# Interface notes for a minibinder against a Solirubrobacterales monooxygenase

## The covered surface

The surface under the binder combines acidic helical stretches, a loop rich in proline and glycine, and the exposed side of a β-strand. It belongs to an antibiotic biosynthesis monooxygenase from Solirubrobacterales, whose sequence here may be a single domain. The binder is a 78-residue minibinder. Everything reported below, structures and outcomes alike, is computed at the binding interface, not measured.

Target sequence: MHELEIIALFTPAEHRAQDVEDVLKAAVTPSRAEPGNVAYAVRRLAGTPTRYAVLERWADDEAFAAHGQTPHIRRLLDRADELLTGPPELLHFAAGEVA

Starting design: SPDAEFLQNLSRDGHQIPVIVIMARARARREKRERGEGDKPTEAEVEAVALKNLRKAGLDSPENLATMRRLVKILLAQ

A model of the two together, with the target as the first chain:
């Protein structure tokens, strides 16, 4: 088994940045409680326009797949549909560091 | 199952299309409710939204469209 590291990038629609922040924050505690969650945090990117990153680490593929099926993520994505300029972009990292 | 393996491979490969389809269903469902037509979108309705999003992202290759259509079927069967 190997851990997955993922960054999910969320780009708020005009005037909706606070709503996006609130929706992302609501998912933190339940996500951290999931089996196999190693880390789960929300950060605001520097600069403009305002964007958010969800920084995730999961014990394995199974844990991450289960995360996507949870009610709290389904609720997040239903809300995020109206709040974002488009679907979030997921950055999946290969195992290990290159440097 | 073949559908479970397909989903795992997309996730393992960092594919963007699953999240695009999930959001497309949410949008199609919301639009259907707004029209007063219930909240269960058809495959065609979800595909239309997903195609728009794929085009916006520059991800509308024939292979990606086929992947999107298969994901829509899997998602709506749940």
């Amino acid at each position: 088994m190997h851990e997955l590291e993922i960054i999910a990038l969320f780009t708020p629609a005009e005037h909706r940045a606070q709503d996006v922040e609130d929706v992302l924050k609501a998912a933190v505690t339940p996500s951290r409680a999931e089996p196999g969650n190693v880390a789960y945090a929300v950060r605001r990117l520097a600069g403009t326009p305002t964007r958010y990153a969800v920084l995730e680490r999961w014990a394995d593929d199974e844990a991450f797949a289960a995360h996507g099926q949870t009610p709290h993520i389904r609720r997040l994505l239903d809300r995020a549909d109206e709040l974002l300029t488009g679907p979030p972009e997921l950055l999946h990292f290969a195992a290990g560091e290159v440097a | 199952s073949p559908d479970a393996e397909f989903l795992q491979n997309l996730s393992r490969d960092g594919h963007q299309i699953p999240v695009i389809v999930i959001m497309a269903r949410a949008r199609a469902r919301r639009e259907k409710r707004e029209r007063g037509e219930g909240d269960k979108p058809t495959e065609a309705e979800v595909e239309a939204v997903a195609l728009k999003n794929l085009r916006k992202a520059g991800l509308d290759s024939p292979e990606n469209l086929a992947t999107m259509r298969r994901l829509v079927k899997i998602l709506l069967a749940q």

On the target, one helical stretch presents D61, E62, F64, A65, A66, G68 and Q69, and another presents R74, L77, D78, A80 and D81. L84, G86, P87 and P88 lie in loops, while L4, E89, L90 and H92 lie in strands. The starting design is the first parent. Its predicted placement on this surface is too uncertain for contacts to be read. Each variant is compared with the current parent and replaces it only if it is predicted to bind better.

## Helix 2 and helix 3 of the binder

Q16L + N53E changes a glutamine in helix 2 and an asparagine in helix 3 of the binder. Predicted binding by this variant trails that of the parent. Neither structure is placed reliably, so no contact accounts for the result. Leucine removes a polar amide and glutamate adds a negative charge; on a surface with many acidic residues, that added charge may be unhelpful. The parent stays unchanged.

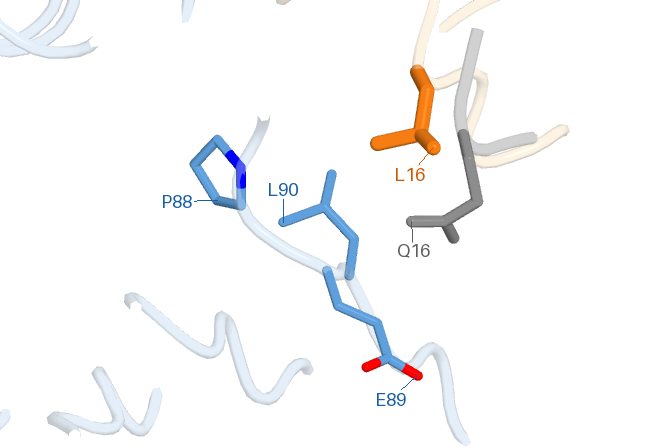
Close-up of Q16L, with the old side chain in gray, the new one in orange and target residues P88, E89 and L90 in blue. Dashes in these pictures mark polar contacts in a single prediction; the discussion ignores those that don't recur across predictions.

R30K + K56W keeps a positive charge in helix 2 and exchanges another for a large aromatic ring in helix 3. Against the target, the predicted effect is unfavorable. The placement is again unreliable before and after, and the contacts cannot say which substitution matters. Losing the positive charge at position 56 may weaken the general attraction to an acidic surface. Neither substitution is carried forward.

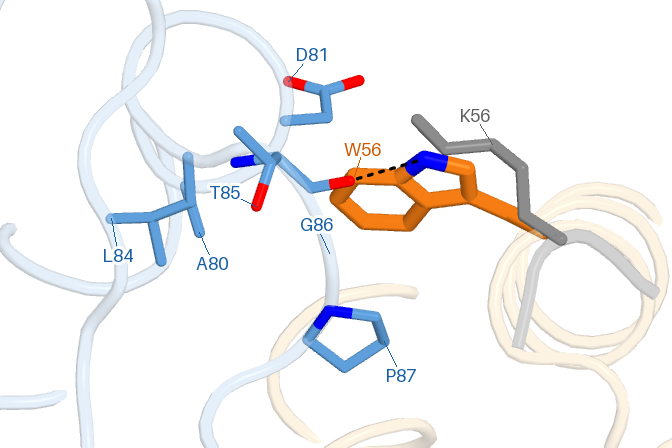
Close-up of K56W, with the old binder laid onto the new pose and target residues A80, D81, L84, T85, G86 and P87 drawn.

V19I + N53S lengthens a hydrophobic side chain in helix 2 and shortens a polar one in helix 3. Within the binding region, the pair is predicted to have a neutral influence on binding to the target. Both substitutions are conservative in character, which may be why little changes, but no trustworthy contacts are available to test that. The parent keeps V19 and N53.

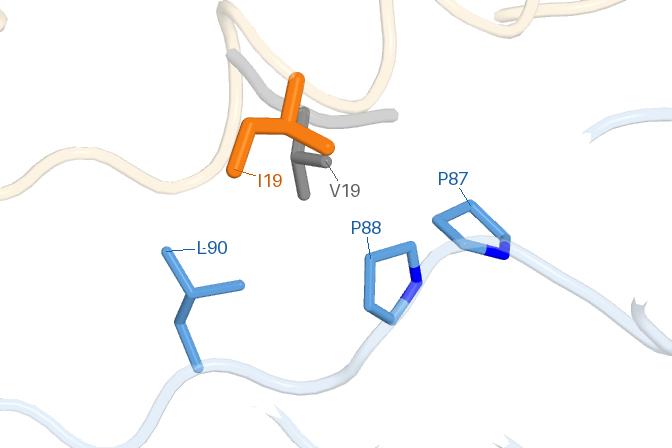
Close-up of V19I, with target residues P87, P88 and L90 drawn.

R12P + N53H changes a loop residue ahead of helix 2 and the same helix 3 position once more. Predicted binding by this variant surpasses that of the parent. The complex now has a readable placement, in which binder H53 rests against target P87 and P12 makes no lasting contact. The histidine ring probably suits the nonpolar face of proline, though the two substitutions are not separated. Both are carried forward, and this variant becomes the parent.

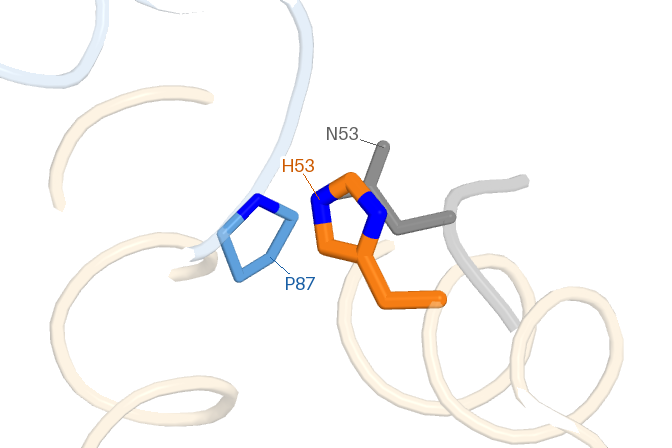
Close-up of N53H, with target residue P87 drawn.

## The acidic edge at D81

R30D + Q78R reverses a charge in helix 2 and adds one at the binder's C-terminus. Against the target, the predicted effect is strongly unfavorable. In the parent, R30 forms a salt bridge with target D81, and Q78 hydrogen-bonds to target R74. The variant has no reliable placement. Each new side chain carries the same charge as its former partner, so repulsion is a likely reason. The parent keeps R30 and Q78.

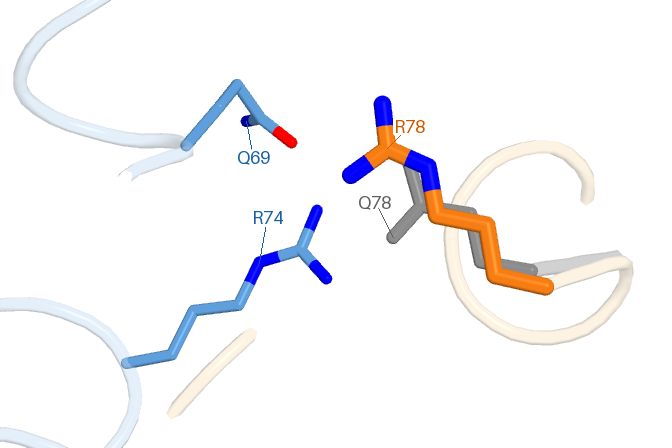
Close-up of Q78R, with the variant laid onto the earlier design's pose and target residues Q69 and R74 drawn.

Q8F + R30A places an aromatic ring in helix 1 and removes a charged side chain from helix 2. Within the binding region, the pair is predicted to disfavor binding to the target by a wide margin. Parent Q8 lies against target E62, and R30 pairs with target D81; neither contact can be traced in the variant, whose placement is unreliable. Alanine cannot form a salt bridge, a plausible part of the loss, but the share owed to F8 is unknown. The parent is retained.

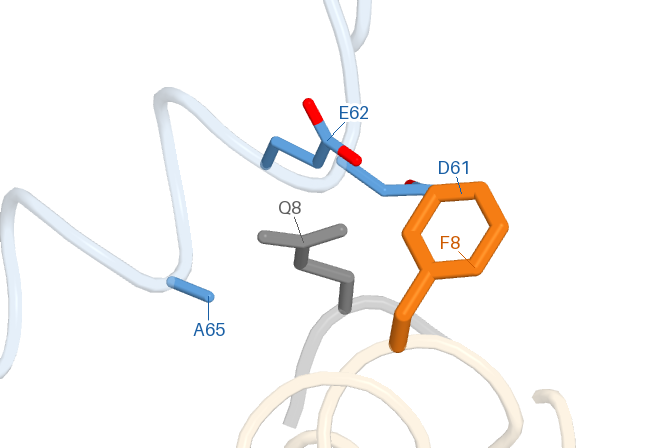
Close-up of Q8F, with target residues D61, E62 and A65 drawn.

H15S + R30K trims a ring near the start of helix 2 and swaps one basic residue for another further along. Predicted binding by this variant trails that of the parent by a large margin. In the parent, H15 sits against target H92 while R30 bridges to D81. The variant's contacts cannot be read. Serine is probably too small to replace the histidine ring, whereas lysine keeps its charge, so charge alone does not explain any contribution from R30K. Neither substitution is kept.

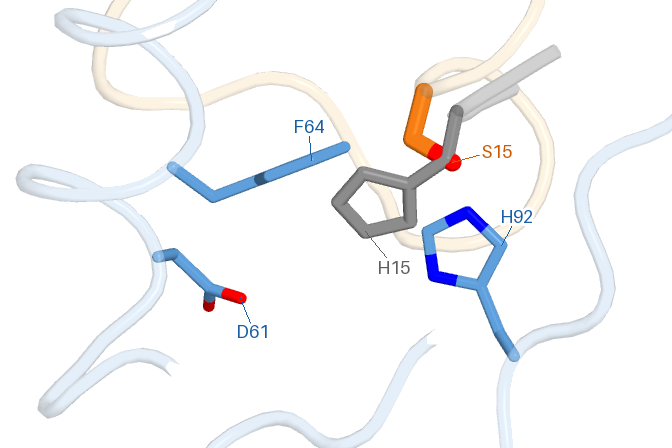
Close-up of H15S, with target residues D61, F64 and H92 drawn.

M23E + R27K changes two neighboring contact positions on helix 2. Against the target, the predicted effect is strongly unfavorable. Parent M23 nestles among target L77, A80, D81 and P87, while R27 both touches D81 and forms a salt bridge with it. No reliable placement remains in the variant. Glutamate brings a negative charge to a partly nonpolar site beside D81, a probable source of trouble; the effect of R27K is not isolated. M23 and R27 remain in the parent.

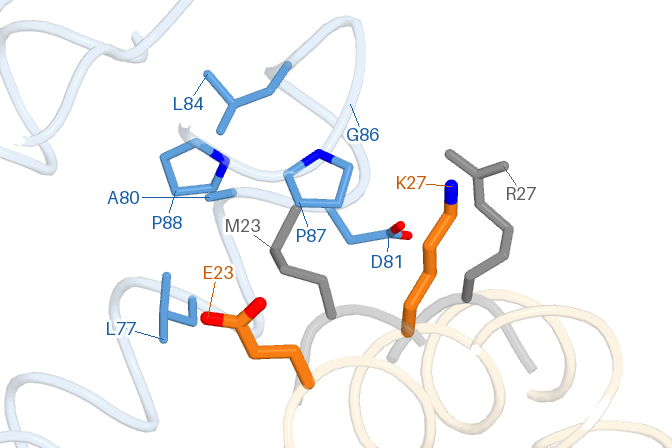
Close-up of M23E and R27K, with the variant laid onto the earlier design's pose and target residues L77, A80, D81, L84, G86, P87 and P88 drawn.

## Helix 1 and the start of helix 2

Q8L + P18Y puts a hydrophobic residue in helix 1 and an aromatic one in helix 2. Within the binding region, the pair is predicted to favor binding to the target, and by a wide margin. Q8 touches target E62 in the parent; L8 makes only light contact with E62, A65, A66 and Q69. P18 has no lasting contact, but the Y18 side chain hydrogen-bonds to the backbone of target G68 and lies against that residue.

Elsewhere, P12 reaches H92 and H15 reaches F64 and A65, while Q16 loses E89 and M23 loses L77. Tyrosine's mix of ring and hydroxyl may explain part of the gain, although L8 arrives with it. Both substitutions enter the new parent.

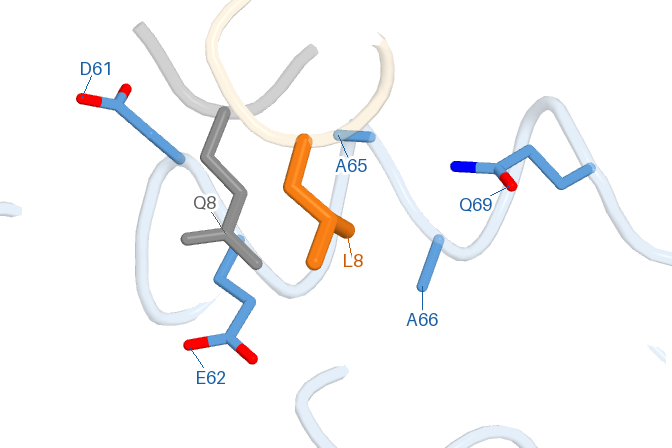
Close-up of Q8L, with target residues D61, E62, A65, A66 and Q69 drawn.

P12G + I22R removes a proline from the loop and places a long basic side chain on helix 2. Predicted binding by this variant surpasses that of the parent. P12 sits against target H92, whereas G12 only grazes D61 and H92. I22 contacts target L77; R22 keeps that contact, adds R74 and forms a salt bridge with D78, despite lying near the like charge of R74.

Binder L8 now meets A66, S11 meets D61, and H15 hydrogen-bonds to D61. Q78 loses its hydrogen bond to R74. The new salt bridge is a reasonable explanation for the gain, but G12 may also contribute. Both substitutions are carried forward.

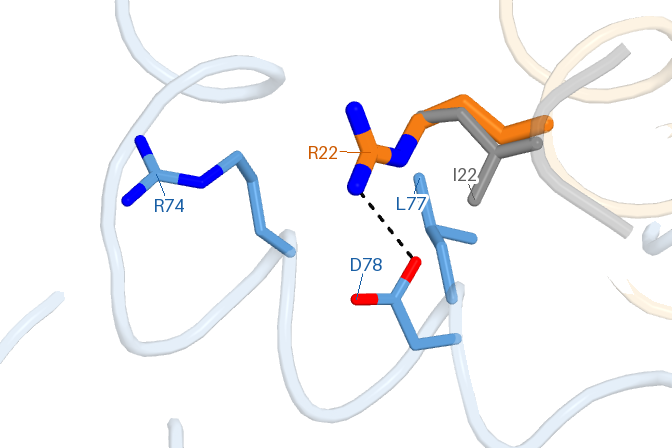
Close-up of I22R, with target residues R74, L77 and D78 drawn.

## The middle of helix 2 and its neighbors

L10I + R27W exchanges one branched hydrophobic residue for another in the loop and a basic residue for an aromatic one on helix 2. Against the target, the predicted effect is unfavorable. Position 10 grazes target D61 and A65 before and after. R27 contacts D81 and forms a salt bridge with it; W27 touches D81 and G86 but carries no charge to pair with the aspartate. That lost pairing probably matters, though L10I is not excluded. The parent retains L10 and R27.

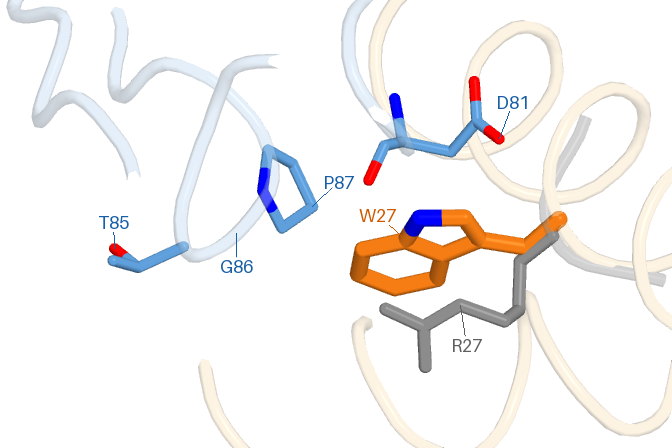
Close-up of R27W, with target residues D81, T85, G86 and P87 drawn.

L8I + A26S reshapes a hydrophobic residue in helix 1 and adds a hydroxyl to helix 2. Within the binding region, the pair is predicted to have a neutral influence on binding to the target. L8 contacts target A66, and I8 contacts both E62 and A66. A26 lightly touches D78 and D81, while the S26 side chain hydrogen-bonds to the backbone of D78. H15 loses its packing against D61, so gains and losses may offset each other. The parent is unchanged.

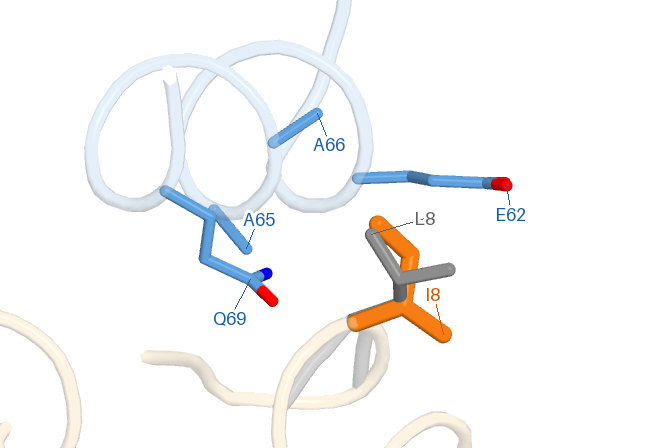
Close-up of L8I, with target residues E62, A65, A66 and Q69 drawn.

M23L + H53Y replaces one hydrophobic residue with another on helix 2 and one ring with another on helix 3. Predicted binding by this variant resembles that of the parent. M23 contacts target A80, D81, G86 and P87; L23 contacts A80, P87 and P88. Both H53 and Y53 lie against P87, while V19 loses L77. Preserved hydrophobic and aromatic character may explain the small net change. Neither substitution is adopted.

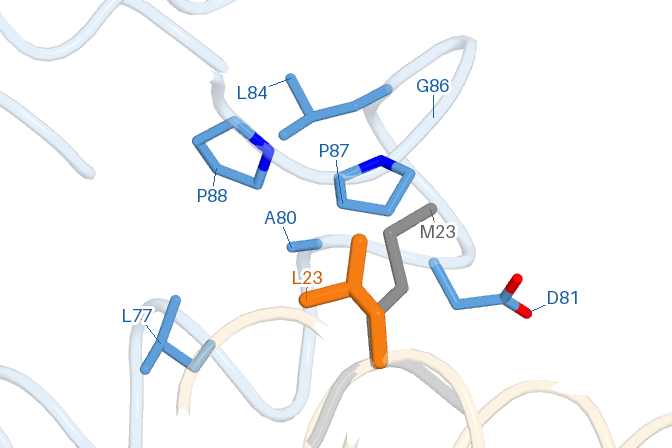
Close-up of M23L, with target residues L77, A80, D81, L84, G86, P87 and P88 drawn.

G12Y + Y18W introduces a ring in the loop and enlarges another on helix 2. Against the target, the predicted effect is unfavorable. Y12 gains firm contact with target H92, where G12 only grazes D61 and H92. Y18, however, gives up its hydrogen bond to the G68 backbone, and W18 merely brushes Q69.

L7 loses Q69, S11 loses D61, and L8 moves from A66 to D61 and E62; V19 gains L90. The missing polar contact at G68 is a likely factor, but Y12 may share the responsibility. G12 and Y18 stay in the parent.

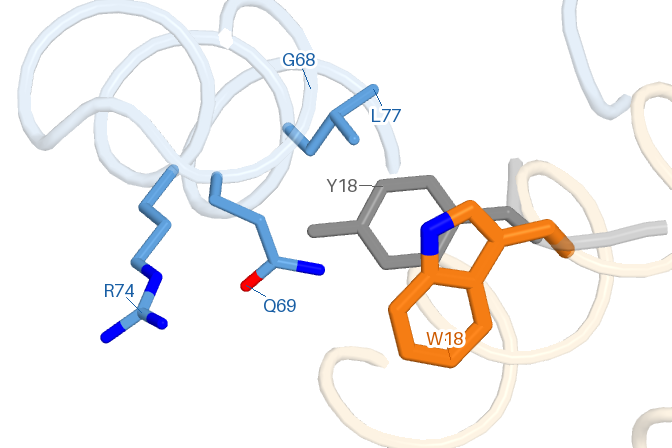
Close-up of Y18W, with target residues G68, Q69, R74 and L77 drawn.

## The polar contacts of helix 2

R22K + M23L makes two adjacent substitutions that each preserve the general character of the side chain. Within the binding region, the pair is predicted to disfavor binding to the target by a wide margin. R22 contacts target R74 and L77 and bridges to D78; K22 retains only L77. L23 preserves all the contacts of M23.

R25 also loses its salt bridge with D78, and V19 loses L77. Since M23L also occurs in a variant with a neutral prediction, suspicion falls on R22K and its lost ionic contact, without proof. The parent keeps both original residues.

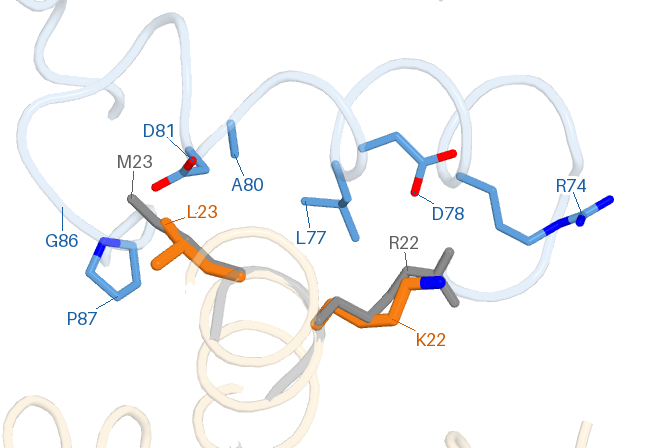
Close-up of M23L and R22K, with target residues R74, L77, D78, A80, D81, G86 and P87 drawn.

S11A + H15Y removes a hydroxyl from the loop and substitutes a larger ring on helix 2. Predicted binding by this variant trails that of the parent by a large margin. S11 and A11 both contact target D61. H15 hydrogen-bonds to D61 and also contacts F64, A65 and H92; Y15 keeps F64 and A65, adds G68 and L90, and hydrogen-bonds to the G68 backbone.

The lost polar contact with D61 may matter, but the several new contacts leave the size of the drop largely unexplained. S11 and H15 are retained.

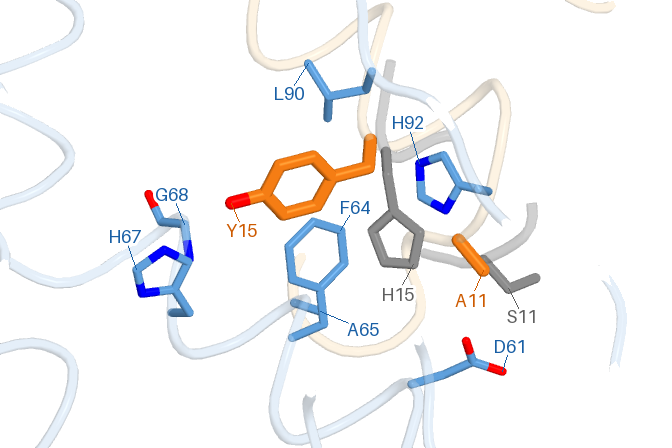
Close-up of H15Y and S11A, with target residues D61, F64, A65, H67, G68, L90 and H92 drawn.

L8F + Q16S enlarges a hydrophobic residue in helix 1 and shortens a polar one in helix 2. Against the target, the predicted effect is unfavorable. L8 contacts target A66, and F8 adds Q69. The Q16 side chain hydrogen-bonds to the backbone of P88 and L90 and lies against L90; S16 only skims L90 and H92. R25 also loses its salt bridge with D78. Serine's shorter reach is a plausible cause, but F8 is not cleared. The parent remains as before.

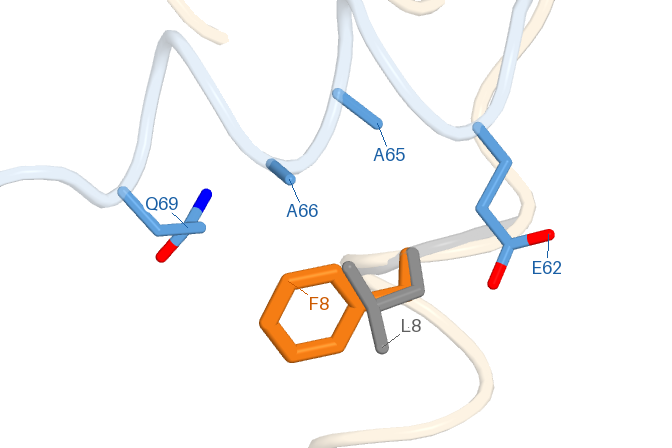
Close-up of L8F, with target residues E62, A65, A66 and Q69 drawn.

L7A + R22Q shrinks a hydrophobic residue in helix 1 and neutralizes a charged one in helix 2. Within the binding region, the pair is predicted to disfavor binding to the target by a wide margin. L7 contacts target Q69, whereas A7 contacts D61 and E62. R22 loses R74 and its salt bridge with D78, leaving Q22 against L77 alone.

The whole placement shifts: L8 leaves A66, and S11 and H15 leave D61, while F6 gains A65 and Q69 and V19 gains L90. An uncharged glutamine cannot form the salt bridge, a likely contributor, though L7A is not separated from it. Neither substitution is kept.

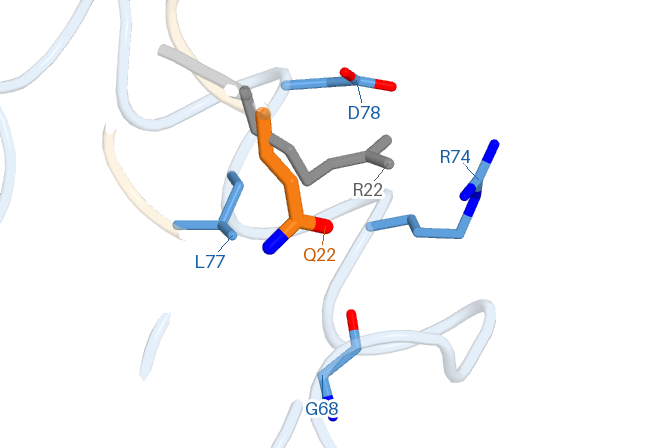
Close-up of R22Q, with target residues G68, R74, L77 and D78 drawn.

L10Y + Q16D adds a ring to the loop and exchanges an amide for a shorter acidic group on helix 2. Predicted binding by this variant trails that of the parent. L10 grazes target D61 and A65, while Y10 settles against A65. D16 keeps contact with L90 and gains a hydrogen bond to H92, but loses the hydrogen bonds Q16 makes to the backbone of P88 and L90. Those losses probably outweigh the gain, with the effect of L10Y unresolved. The parent stays in place.

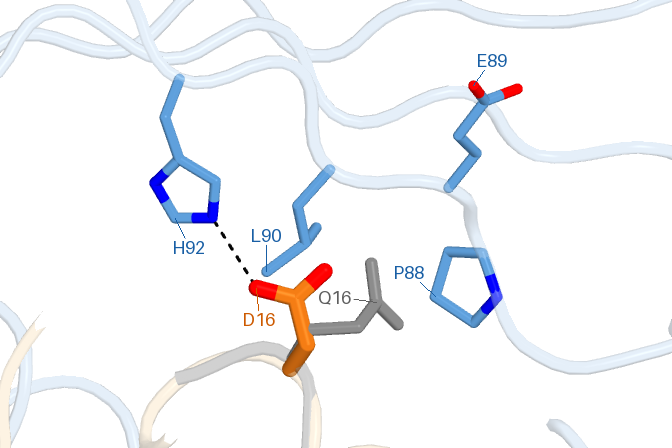
Close-up of Q16D, with target residues P88, E89, L90 and H92 drawn.

## The assembled interface

The best predicted design is therefore the parent that carries Q8L, R12G, P18Y, I22R and N53H relative to the start. It is predicted to bind far better than the starting design, and its interface is placed with confidence.

Final design: SPDAEFLLNLSGDGHQIYVIVRMARARARREKRERGEGDKPTEAEVEAVALKHLRKAGLDSPENLATMRRLVKILLAQ

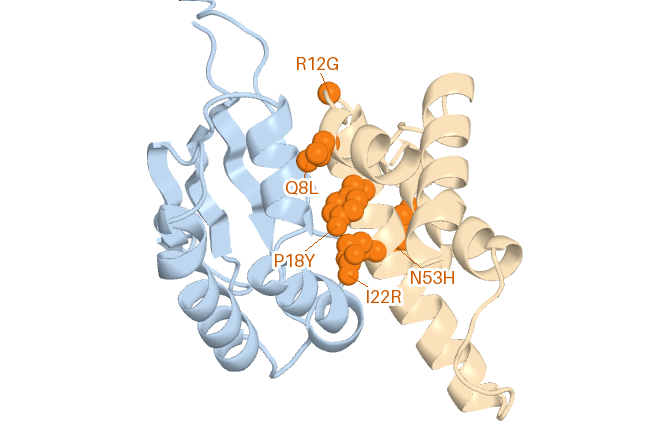
The whole final complex, with the target pale blue, the binder pale orange and the side chains that differ from the start shown as orange spheres.

## What this target wants from a binder

The predictions favor a helix 2 that carries most of the interface, with charged, polar and hydrophobic residues each matched to a different patch. Arginine is the preferred residue at position 22, facing target D78: lysine and glutamine both lose the salt bridge, and both appear in variants predicted to be far worse. R27 and R30 meet D81, and every variant that replaces either one is predicted to be worse, although always with a second substitution present. Acidic side chains are best avoided near D78 and D81.

Position 16 favors glutamine, whose side chain reaches the backbone of P88 and L90; leucine, serine and aspartate all occur in weaker predicted variants. Position 18 favors tyrosine beside G68, and position 15 favors histidine beside D61 and H92, with the causes at position 15 less certain. Position 23 needs a hydrophobic residue, and methionine and leucine both appear acceptable.

Helix 1 contributes hydrophobic contacts through L7 and L8. Isoleucine seems tolerated at position 8, while the phenylalanine variants are predicted to be worse without isolating its effect. In the loop, glycine at position 12 accompanies a gain and tyrosine a loss, so a small residue is the safer choice. On helix 3, a ring at position 53 suits P87, whether from histidine or tyrosine.

The broader lesson is that more contact is not always better: several larger side chains gain neighbors while the predicted binding falls. Specific polar partnerships appear worth protecting first. Whether any of these designs truly binds remains unknown.